# A nanobody against a helical face of an ArsR family regulator

A binder at this site had to cover hydrophobic side chains while also accommodating the acidic and basic ones around them. The target was an ArsR family transcriptional regulator from the Bacillus cereus group, and the binder was a nanobody. All structures and binding outcomes described here came from computation, not from measurement.

Target sequence: MSKNFNINLDKYEQSADILSVLGNSTRLYVVHMLINKGPLNVSELWKTMELPQSTVSQHLLKLKMFKLVSWERKANEIYYRVDDPTVIKVIKTLEL

Starting nanobody: EVQLVESGGGLVQAGGSLRLSCVASGITLKNRYLAWYRQPPGNERDWVATIYRTKTMYADSVKGRFTVSRDNAKNTLYLQMNSLEPEDTATYYCWDDEANIWGQGTLVTVSS

Backbone model:
Amino acid sequence: MSKNFNINLDKYEQSADILSVLGNSTRLYVVHMLINKGPLNVSELWKTMELPQSTVSQHLLKLKMFKLVSWERKANEIYYRVDDPTVIKVIKTLEL
Amino acid sequence: EVQLVESGGGLVQAGGSLRLSCVASGITLKNRYLAWYRQPPGNERDWVATIYRTKTMYADSVKGRFTVSRDNAKNTLYLQMNSLEPEDTATYYCWDDEANIWGQGTLVTVSS
């Protein structure tokens, strides 16, 4: 009789991706600012961070892909925010 | 040493197609966050497409015309470009997020 190891890791994969994405100082800072001061547009972010716009945009694209930020258009600007209660709890636990 | 080398650029008429390749050495592309960027002559570098695992994202200007893909066996990232327009004329670069490295670029020229 053979043993079948049928471990379902799918629920861990999504959380592992979230932690991997947050495991970058710049992205962690973006998420922290959005939680405390959001919604913010890209100009507000890159000016506050004193980083090139292209660098901030690259990090925002990754945050968007993993759904760590939400966005909406207001007039001719896009505003980002963090809605996910789990992400908010994780960031608050770090006591930054 | 980690390197990314783009190829497949050239001159093509509007409406045509090209497939760009980015061959990696020193890293394995599987499960990496990879992107294509392009720099039109005299302009800043613009994001084109991103791939991570099975997820892809595209700039609005190329959505529906360009497809990013990865062949793990060949350790190669691809950009299939269809319905090319003169505005797609640029040097195309591949980029790896983890190593923060760029290829040397491959020139695409789309004539009207």
């Amino acid at each position: 009789m053979s043993k079948n190891f049928n471990i379902n890791l799918d629920k861990y994969e999504q959380s592992a991706d979230i932690l991997s994405v947050l495991g970058n100082s710049t992205r962690l800072y973006v998420v922290h600012m959005l939680i405390n001061k959001g919604p913010l547009n890209v100009s507000e972010l890159w000016k506050t961070m004193e980083l090139p716009q292209s660098t901030v945009s690259q990090h925002l694209l990754k945050l968007k892909m993993f759904k760590l930020v939400s966005w909406e258009r207001k007039a001719n600007e896009i505003y980002y925010r963090v809605d996910d209660p789990t992400v908010i709890k994780v960031i608050k636990t770090l006591e930054l | 040493e980690v390197q990314l080398v783009e190829s497949g650029g050239g001159l093509v008429q509007a409406g045509g197609s090209l497939r760009l390749s980015c061959v990696a050495s020193g890293i394995t592309l599987k499960n990496r966050y990879l992107a294509w960027y392009r720099q039109p002559p005299g302009n800043e570098r613009d994001w084109v497409a991103t791939i991570y695992r099975t997820k892809t994202m595209y700039a609005d200007s190329v959505k529906g015309r360009f497809t990013v893909s990865r062949d793990n066996a060949k350790n190669t990232l691809y950009l299939q470009m269809n319905s090319l327009e003169p505005e797609d004329t640029a040097t195309y670069y591949c980029w790896d997020d983890e190593a923060n490295i760029w290829g040397q670029g491959t020139l695409v020229t789309v004539s009207s």

Residues were numbered sequentially along each chain, not by an antibody scheme. The target's helices presented hydrophobic Leu61, Met65 and Phe66, acidic Glu13 and Asp17, basic Arg27, Lys62 and Lys64, and polar Gln58. The nanobody engaged this face with all three CDR loops and with its framework, where Tyr37 and Trp47 met the target's Gln58 and Leu61, respectively. Each candidate was built on the running best, initially the starting design, and compared with it.

## CDR1 at the target's Lys62 and Met65

The first candidate carried Tyr33Glu in CDR1, and its interface was predicted to bind worse. The binder's Tyr33 had packed against the target's Lys62 and Met65, whereas the variant could not be placed reliably. Glutamate might in principle pair with lysine, but it probably made a poor neighbor for the nonpolar methionine.

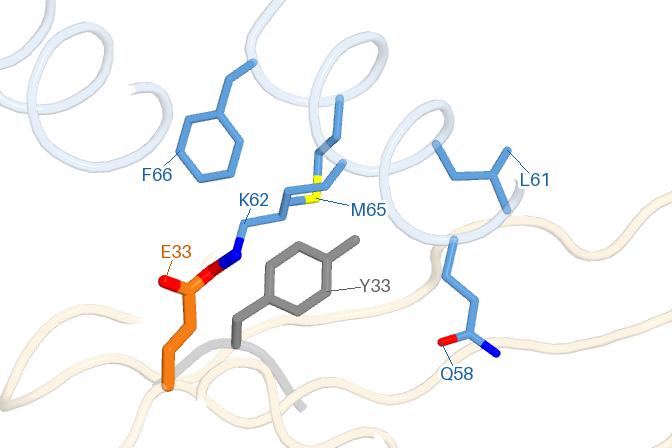
Tyr33Glu is shown near the target's Lys62 and Met65, with the old side chain gray, the new one orange and target residues blue. Here and below, any dashes link polar atoms that lie close in one sampled model; the text goes by what most predictions agree on, which may be fewer bonds.

With Tyr33Ser, predicted affinity was roughly preserved. Serine gave up the target's Met65 but still packed on Lys62 and hydrogen-bonded to it. The pose shifted: the binder's Thr50 gained a hydrogen bond to Gln58, its Lys55 reached Phe66, and its Tyr52 met Lys62 while losing a hydrogen bond to Asp17. These rearrangements may have offset the missing ring. The substitution was not kept.

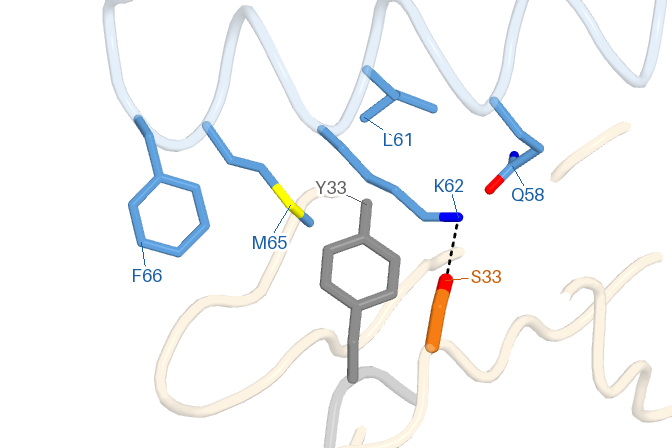
Tyr33Ser is shown with the target's Gln58, Lys62 and Met65.

## CDR2 along the hydrophobic patch

Relative to the running best, Thr50Ile, Arg53His and Lys55Asn together seemed to leave predicted complex formation unaffected. The binder's Ile50 added the target's Leu61 to threonine's contact with Met65, Asn55 stayed on Met65, and Tyr33 gained Phe66. His53 made no lasting contact, whereas arginine had formed salt bridges with Glu13 and Asp17. Extra packing may have balanced the lost charge pairs, and the set was not retained.

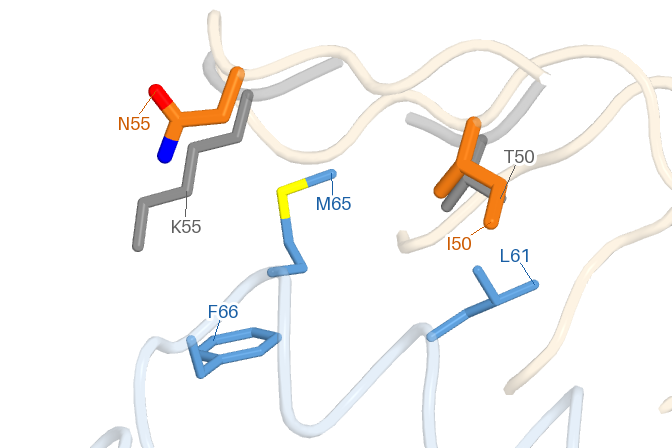
Thr50Ile and Lys55Asn are shown beside the target's Leu61, Met65 and Phe66.

The computed affinity of the Thr50Phe variant came out behind the running best. Threonine had rested against the target's Met65, but with phenylalanine no dependable arrangement emerged. Although aromatic rings often pair well with methionine, this one may have been too large for the space.

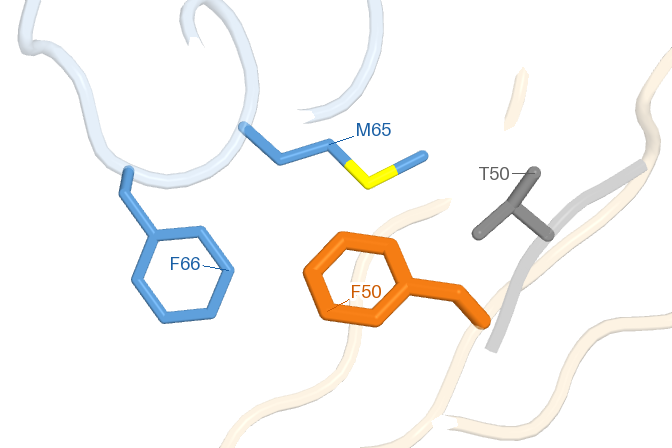
Thr50Phe is shown next to the target's Met65 and Phe66.

For Met57Ile, the modelled interface bound worse. The binder's methionine had lain across the target's Leu61 and Met65, and the variant's position was uncertain. Isoleucine is also hydrophobic, but it is shorter and branches near the backbone, so reach and flexibility probably mattered.

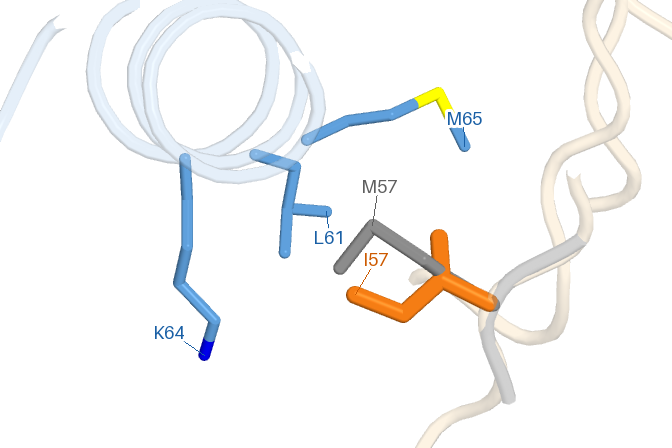
Met57Ile is shown with the target's Leu61, Lys64 and Met65.

## CDR3 and the basic edge

Where Thr50Leu, Lys55Leu and the CDR3 substitution Asp97Tyr were combined, predicted affinity fell sharply. The original CDR2 residues had packed on the target's Met65, and Asp97 had formed a salt bridge with its Lys62. No convincing complex was obtained. Loss of the charge pair was a plausible cause, but it could not be separated from the effects of the leucines.

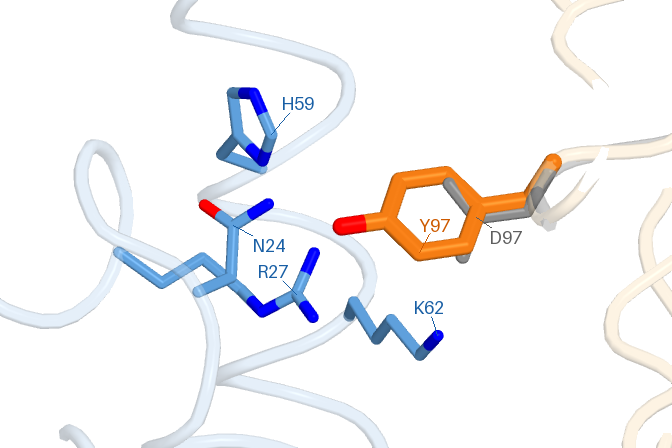
Asp97Tyr is shown near the target's Arg27, His59 and Lys62, with the variant laid onto the earlier design's pose.

Asp97Gln alone appeared to disfavor complex formation in the prediction, and left the binding geometry unresolved. Glutamine can hydrogen-bond, but it cannot replace aspartate's salt bridge to the target's Lys62. This suggested that the position needed negative charge and that polarity was insufficient.

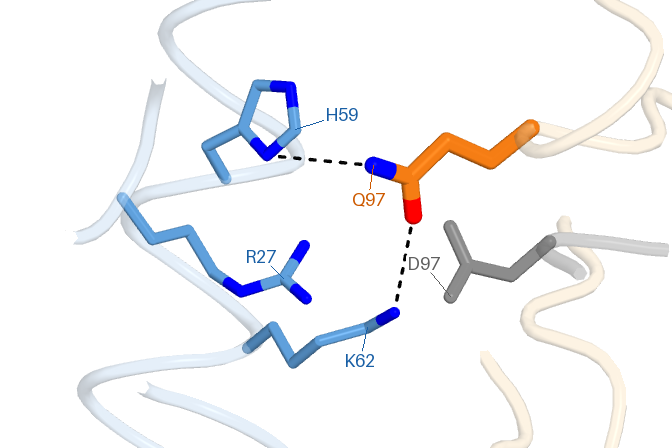
Asp97Gln is shown with the target's Arg27, His59 and Lys62.

## The binder's tyrosines and the acidic edge

The expected affinity of Tyr33Ile came out far behind the running best. Tyrosine's packing on the target's Lys62 and Met65 gave way to an uncertain placement. Since serine had been tolerated, lost bulk was an incomplete explanation; the hydroxyl shared by serine and tyrosine may have mattered.

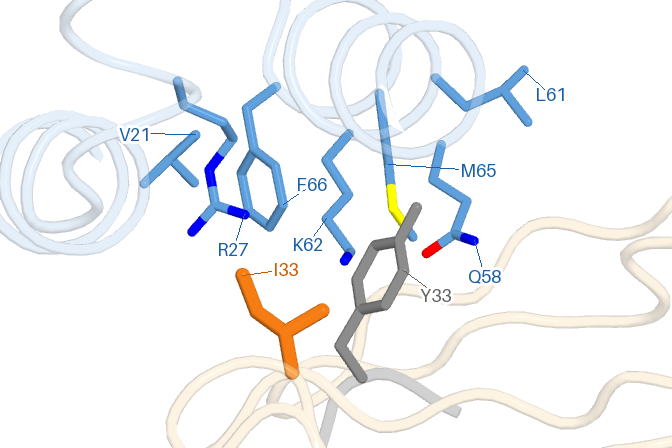
Tyr33Ile is shown among target residues including Leu61, Lys62 and Met65.

For the candidate combining Tyr33Glu, Tyr52Ala and Arg53Phe, the interface was computed to bind worse. The binder's Tyr52 had hydrogen-bonded to the target's Asp17 and packed on Met65 and Phe66, while Arg53 had paired with Glu13 and Asp17. The replacements could supply neither polar interaction, and no trustworthy pose resulted. Tyr33Glu had already been unfavorable alone, so the effect of the other substitutions remained unclear.

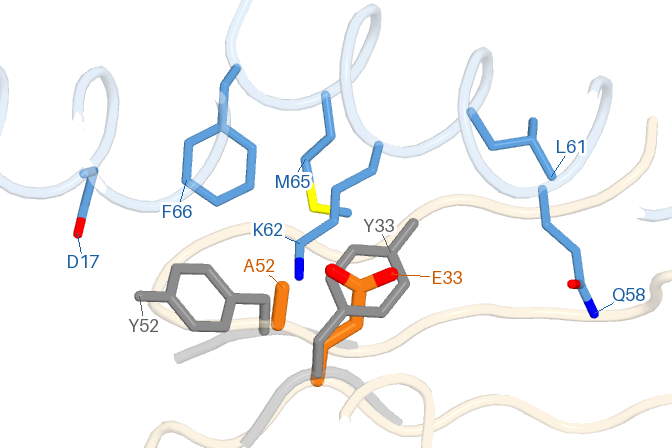
Tyr33Glu and Tyr52Ala are shown near the target's Asp17, Lys62, Met65 and Phe66, with the variant overlaid on the earlier design's pose.

With Arg53Val alone, modelled affinity slipped. Arginine had bridged the target's Glu13 and Asp17, whereas the valine variant found no well-defined position. A short hydrocarbon probably offered these carboxylates little. The earlier candidate containing His53 had held level without those bridges, however, so they did not appear indispensable in every setting.

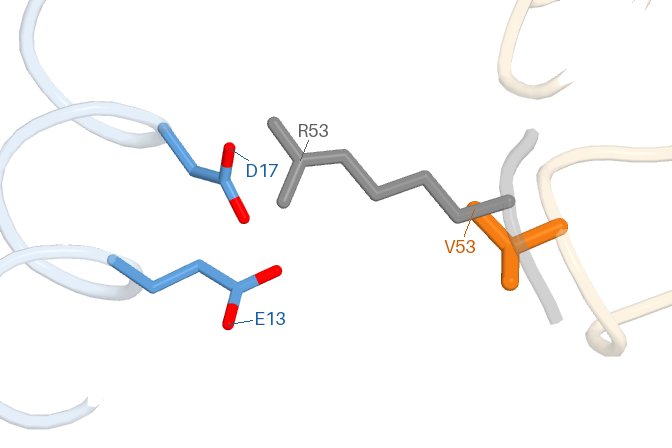
Arg53Val is shown opposite the target's Glu13 and Asp17.

Taken together, Tyr33Glu, Tyr52Met and Arg53His were predicted to disfavor complex formation. The original residues had spanned the target from Lys62 across Met65 and Phe66 to the acidic edge, and the variant could not be docked with confidence. Weakening packing and polar pairing at once was a possible explanation, though no single substitution could be blamed.

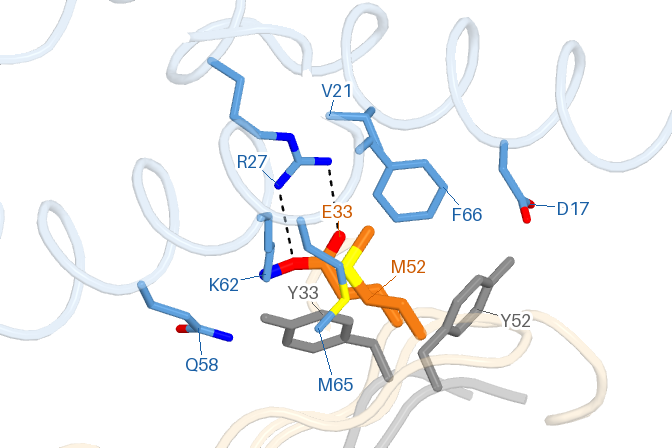
Tyr33Glu and Tyr52Met are shown with target residues including Asp17, Lys62, Met65 and Phe66.

## Side chains facing the target's Met65 and Lys62

The predicted affinity of Thr50Asn came out ahead, and this candidate became the running best. Asparagine packed on the target's Met65 as threonine had, while the binder's Asp97 gained packing against Lys62. A compact polar residue may have let the surfaces settle more closely, but the contacts at position 50 did not themselves explain the gain.

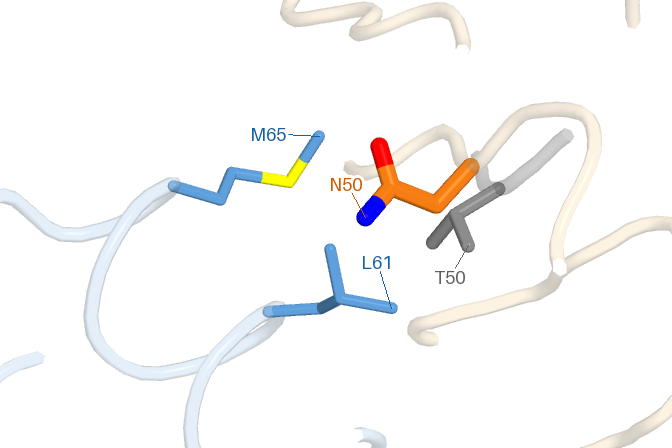
Thr50Asn is shown beside the target's Leu61 and Met65.

For Asp97Glu, added to that design, the interface was predicted to bind better, and the substitution was carried forward. The binder's Asp97 had by then formed salt bridges with the target's Arg27 as well as Lys62. Glutamate kept these and the packing on Lys62, while the binder's Tyr37 lost its packing on Gln58. The extra methylene may have eased the geometry of the charge pairs, since no new partner accounted for the improvement.

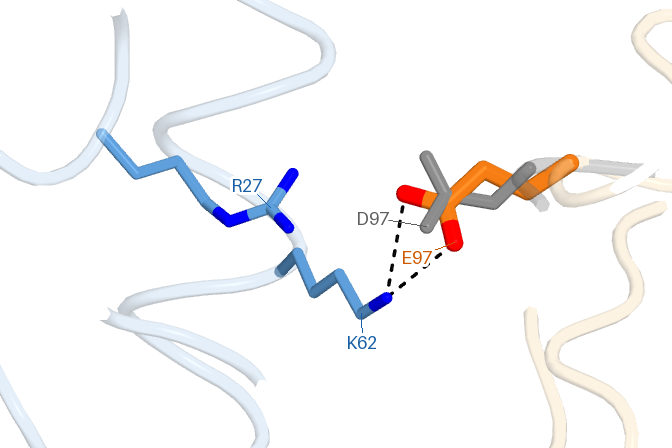
Asp97Glu is shown with the target's Arg27 and Lys62.

## CDR1 and CDR2 from the target's Lys62 to Asp17

Where Tyr33Ala was made, computed affinity dropped steeply. The ring that had covered the target's Lys62 and Met65 was gone, and no credible pose remained. Alanine offered neither tyrosine's surface nor serine's hydroxyl, which could explain the result, although serine had been tested on an earlier background.

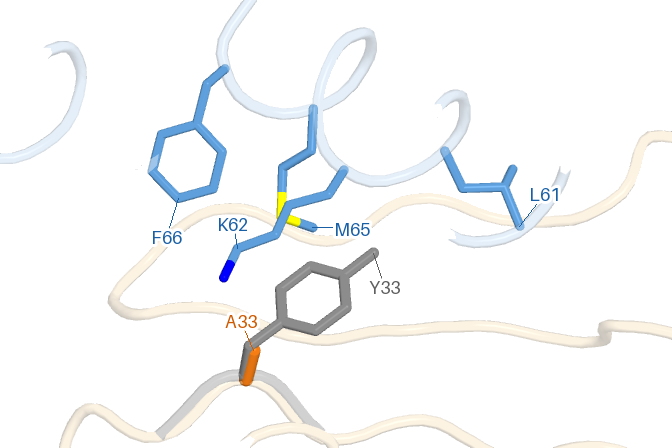
Tyr33Ala is shown near the target's Lys62 and Met65, with the variant superposed on the earlier design's pose.

Relative to the running best, Tyr33Phe, Tyr52Thr and Thr56Asn together strongly disfavored the modelled complex. The binder's Tyr33 had packed on the target's Lys62 and Met65, Tyr52 had engaged Asp17 and Phe66, and Thr56 had only grazed Met65. The variant's placement was unreliable. Removing the hydroxyl at 33 or the ring at 52 could each have been costly, but neither effect was isolated.

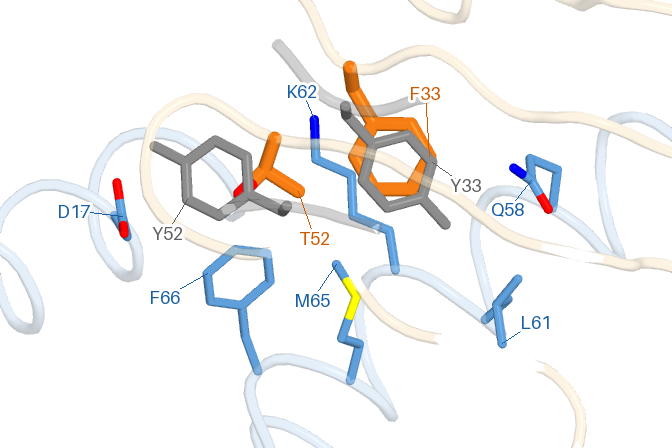
Tyr33Phe and Tyr52Thr are shown with the target's Asp17, Lys62, Met65 and Phe66.

The expected affinity of the candidate with Arg53Lys, Thr54Glu and Lys55Met came out ahead, making it the running best. The binder's Arg53 had been pairing with the target's Glu13, and lysine paired with Asp17 instead. Met55 kept the contact with Met65 and added Phe66, while position 54 made no persistent contact before or after. A retained positive charge and wider hydrophobic coverage plausibly suited this surface, but the gain belonged to the set as a whole.

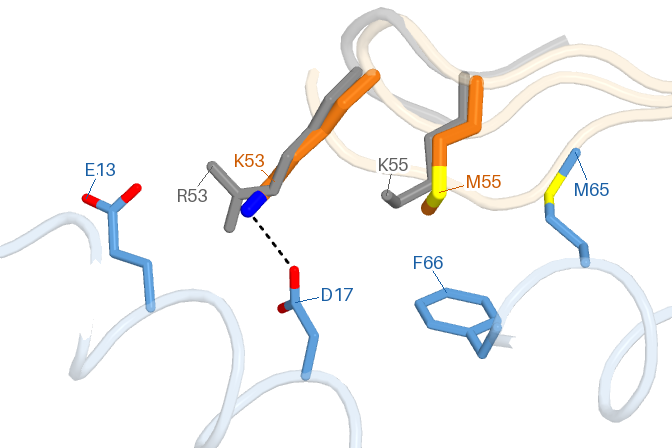
Lys55Met and Arg53Lys are shown with the target's Glu13, Asp17, Met65 and Phe66.

For Tyr52Met alone, the interface was computed to bind worse. Methionine still packed on the target's Phe66 but lost tyrosine's hydrogen bond and packing with Asp17. Tyrosine probably suited this boundary because it could serve both an aromatic and an acidic neighbor.

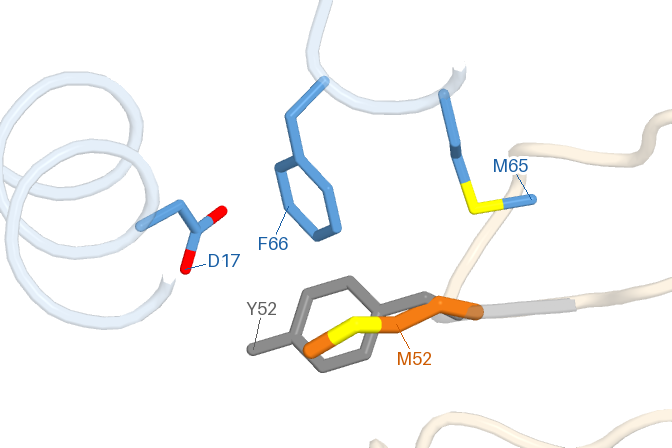
Tyr52Met is shown near the target's Asp17, Met65 and Phe66.

When Tyr33Glu was made on this background, predicted affinity fell a long way. Here the binder's Tyr33 had hydrogen-bonded to the backbone of the target's Lys62, besides packing on Lys62 and Met65. The variant yielded no reliable structure. A charged glutamate normally cannot donate a hydrogen bond and offers little nonpolar surface, so it probably replaced neither role.

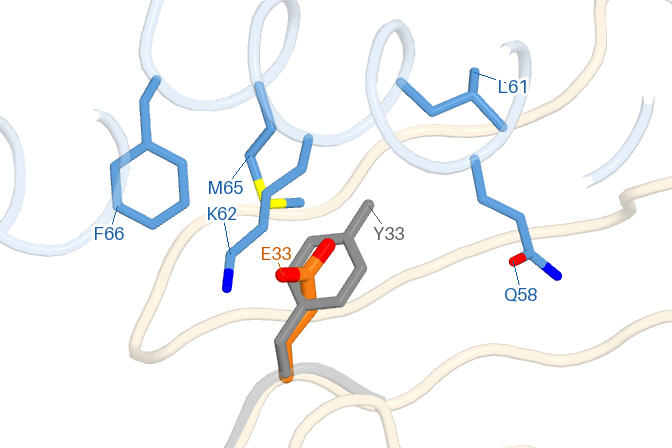
Tyr33Glu is shown near the target's Lys62 and Met65, with the variant placed in the earlier design's pose.

## What the target wanted from a binder

The best design overall carried Thr50Asn, Arg53Lys, Thr54Glu, Lys55Met and Asp97Glu. It was predicted to bind far better than the start, although its modelled interface was only moderately confident.

Final nanobody: EVQLVESGGGLVQAGGSLRLSCVASGITLKNRYLAWYRQPPGNERDWVANIYKEMTMYADSVKGRFTVSRDNAKNTLYLQMNSLEPEDTATYYCWDEEANIWGQGTLVTVSS

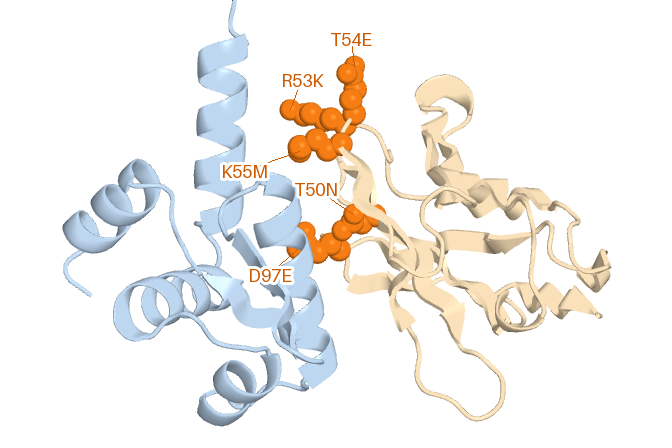
The final complex is shown with the target pale blue, the binder pale orange and side chains differing from the start as orange spheres.

The predictions favored a hydrophobic center flanked by complementary charges. Over the target's Leu61, Met65 and Phe66, they favored flexible methionine at binder position 57 and compact asparagine at 50. At the edges, they favored an acid at 97, preferably glutamate, facing the target's Arg27 and Lys62, and a base at 53 facing Glu13 or Asp17. Lys53 and Met55 were favored only as a set with Glu54.

Tyrosine was the preferred residue at binder positions 33 and 52, where it combined packing with hydrogen bonding, though serine was tolerated at 33 in a shifted pose. The binder's Tyr37 and Trp95 met the target's Gln58, and its Trp47 met Leu61, but these were never varied. The predictions argued against glutamate, isoleucine or alanine at 33, phenylalanine at 50, methionine at 52, valine at 53, isoleucine at 57 and a neutral residue at 97.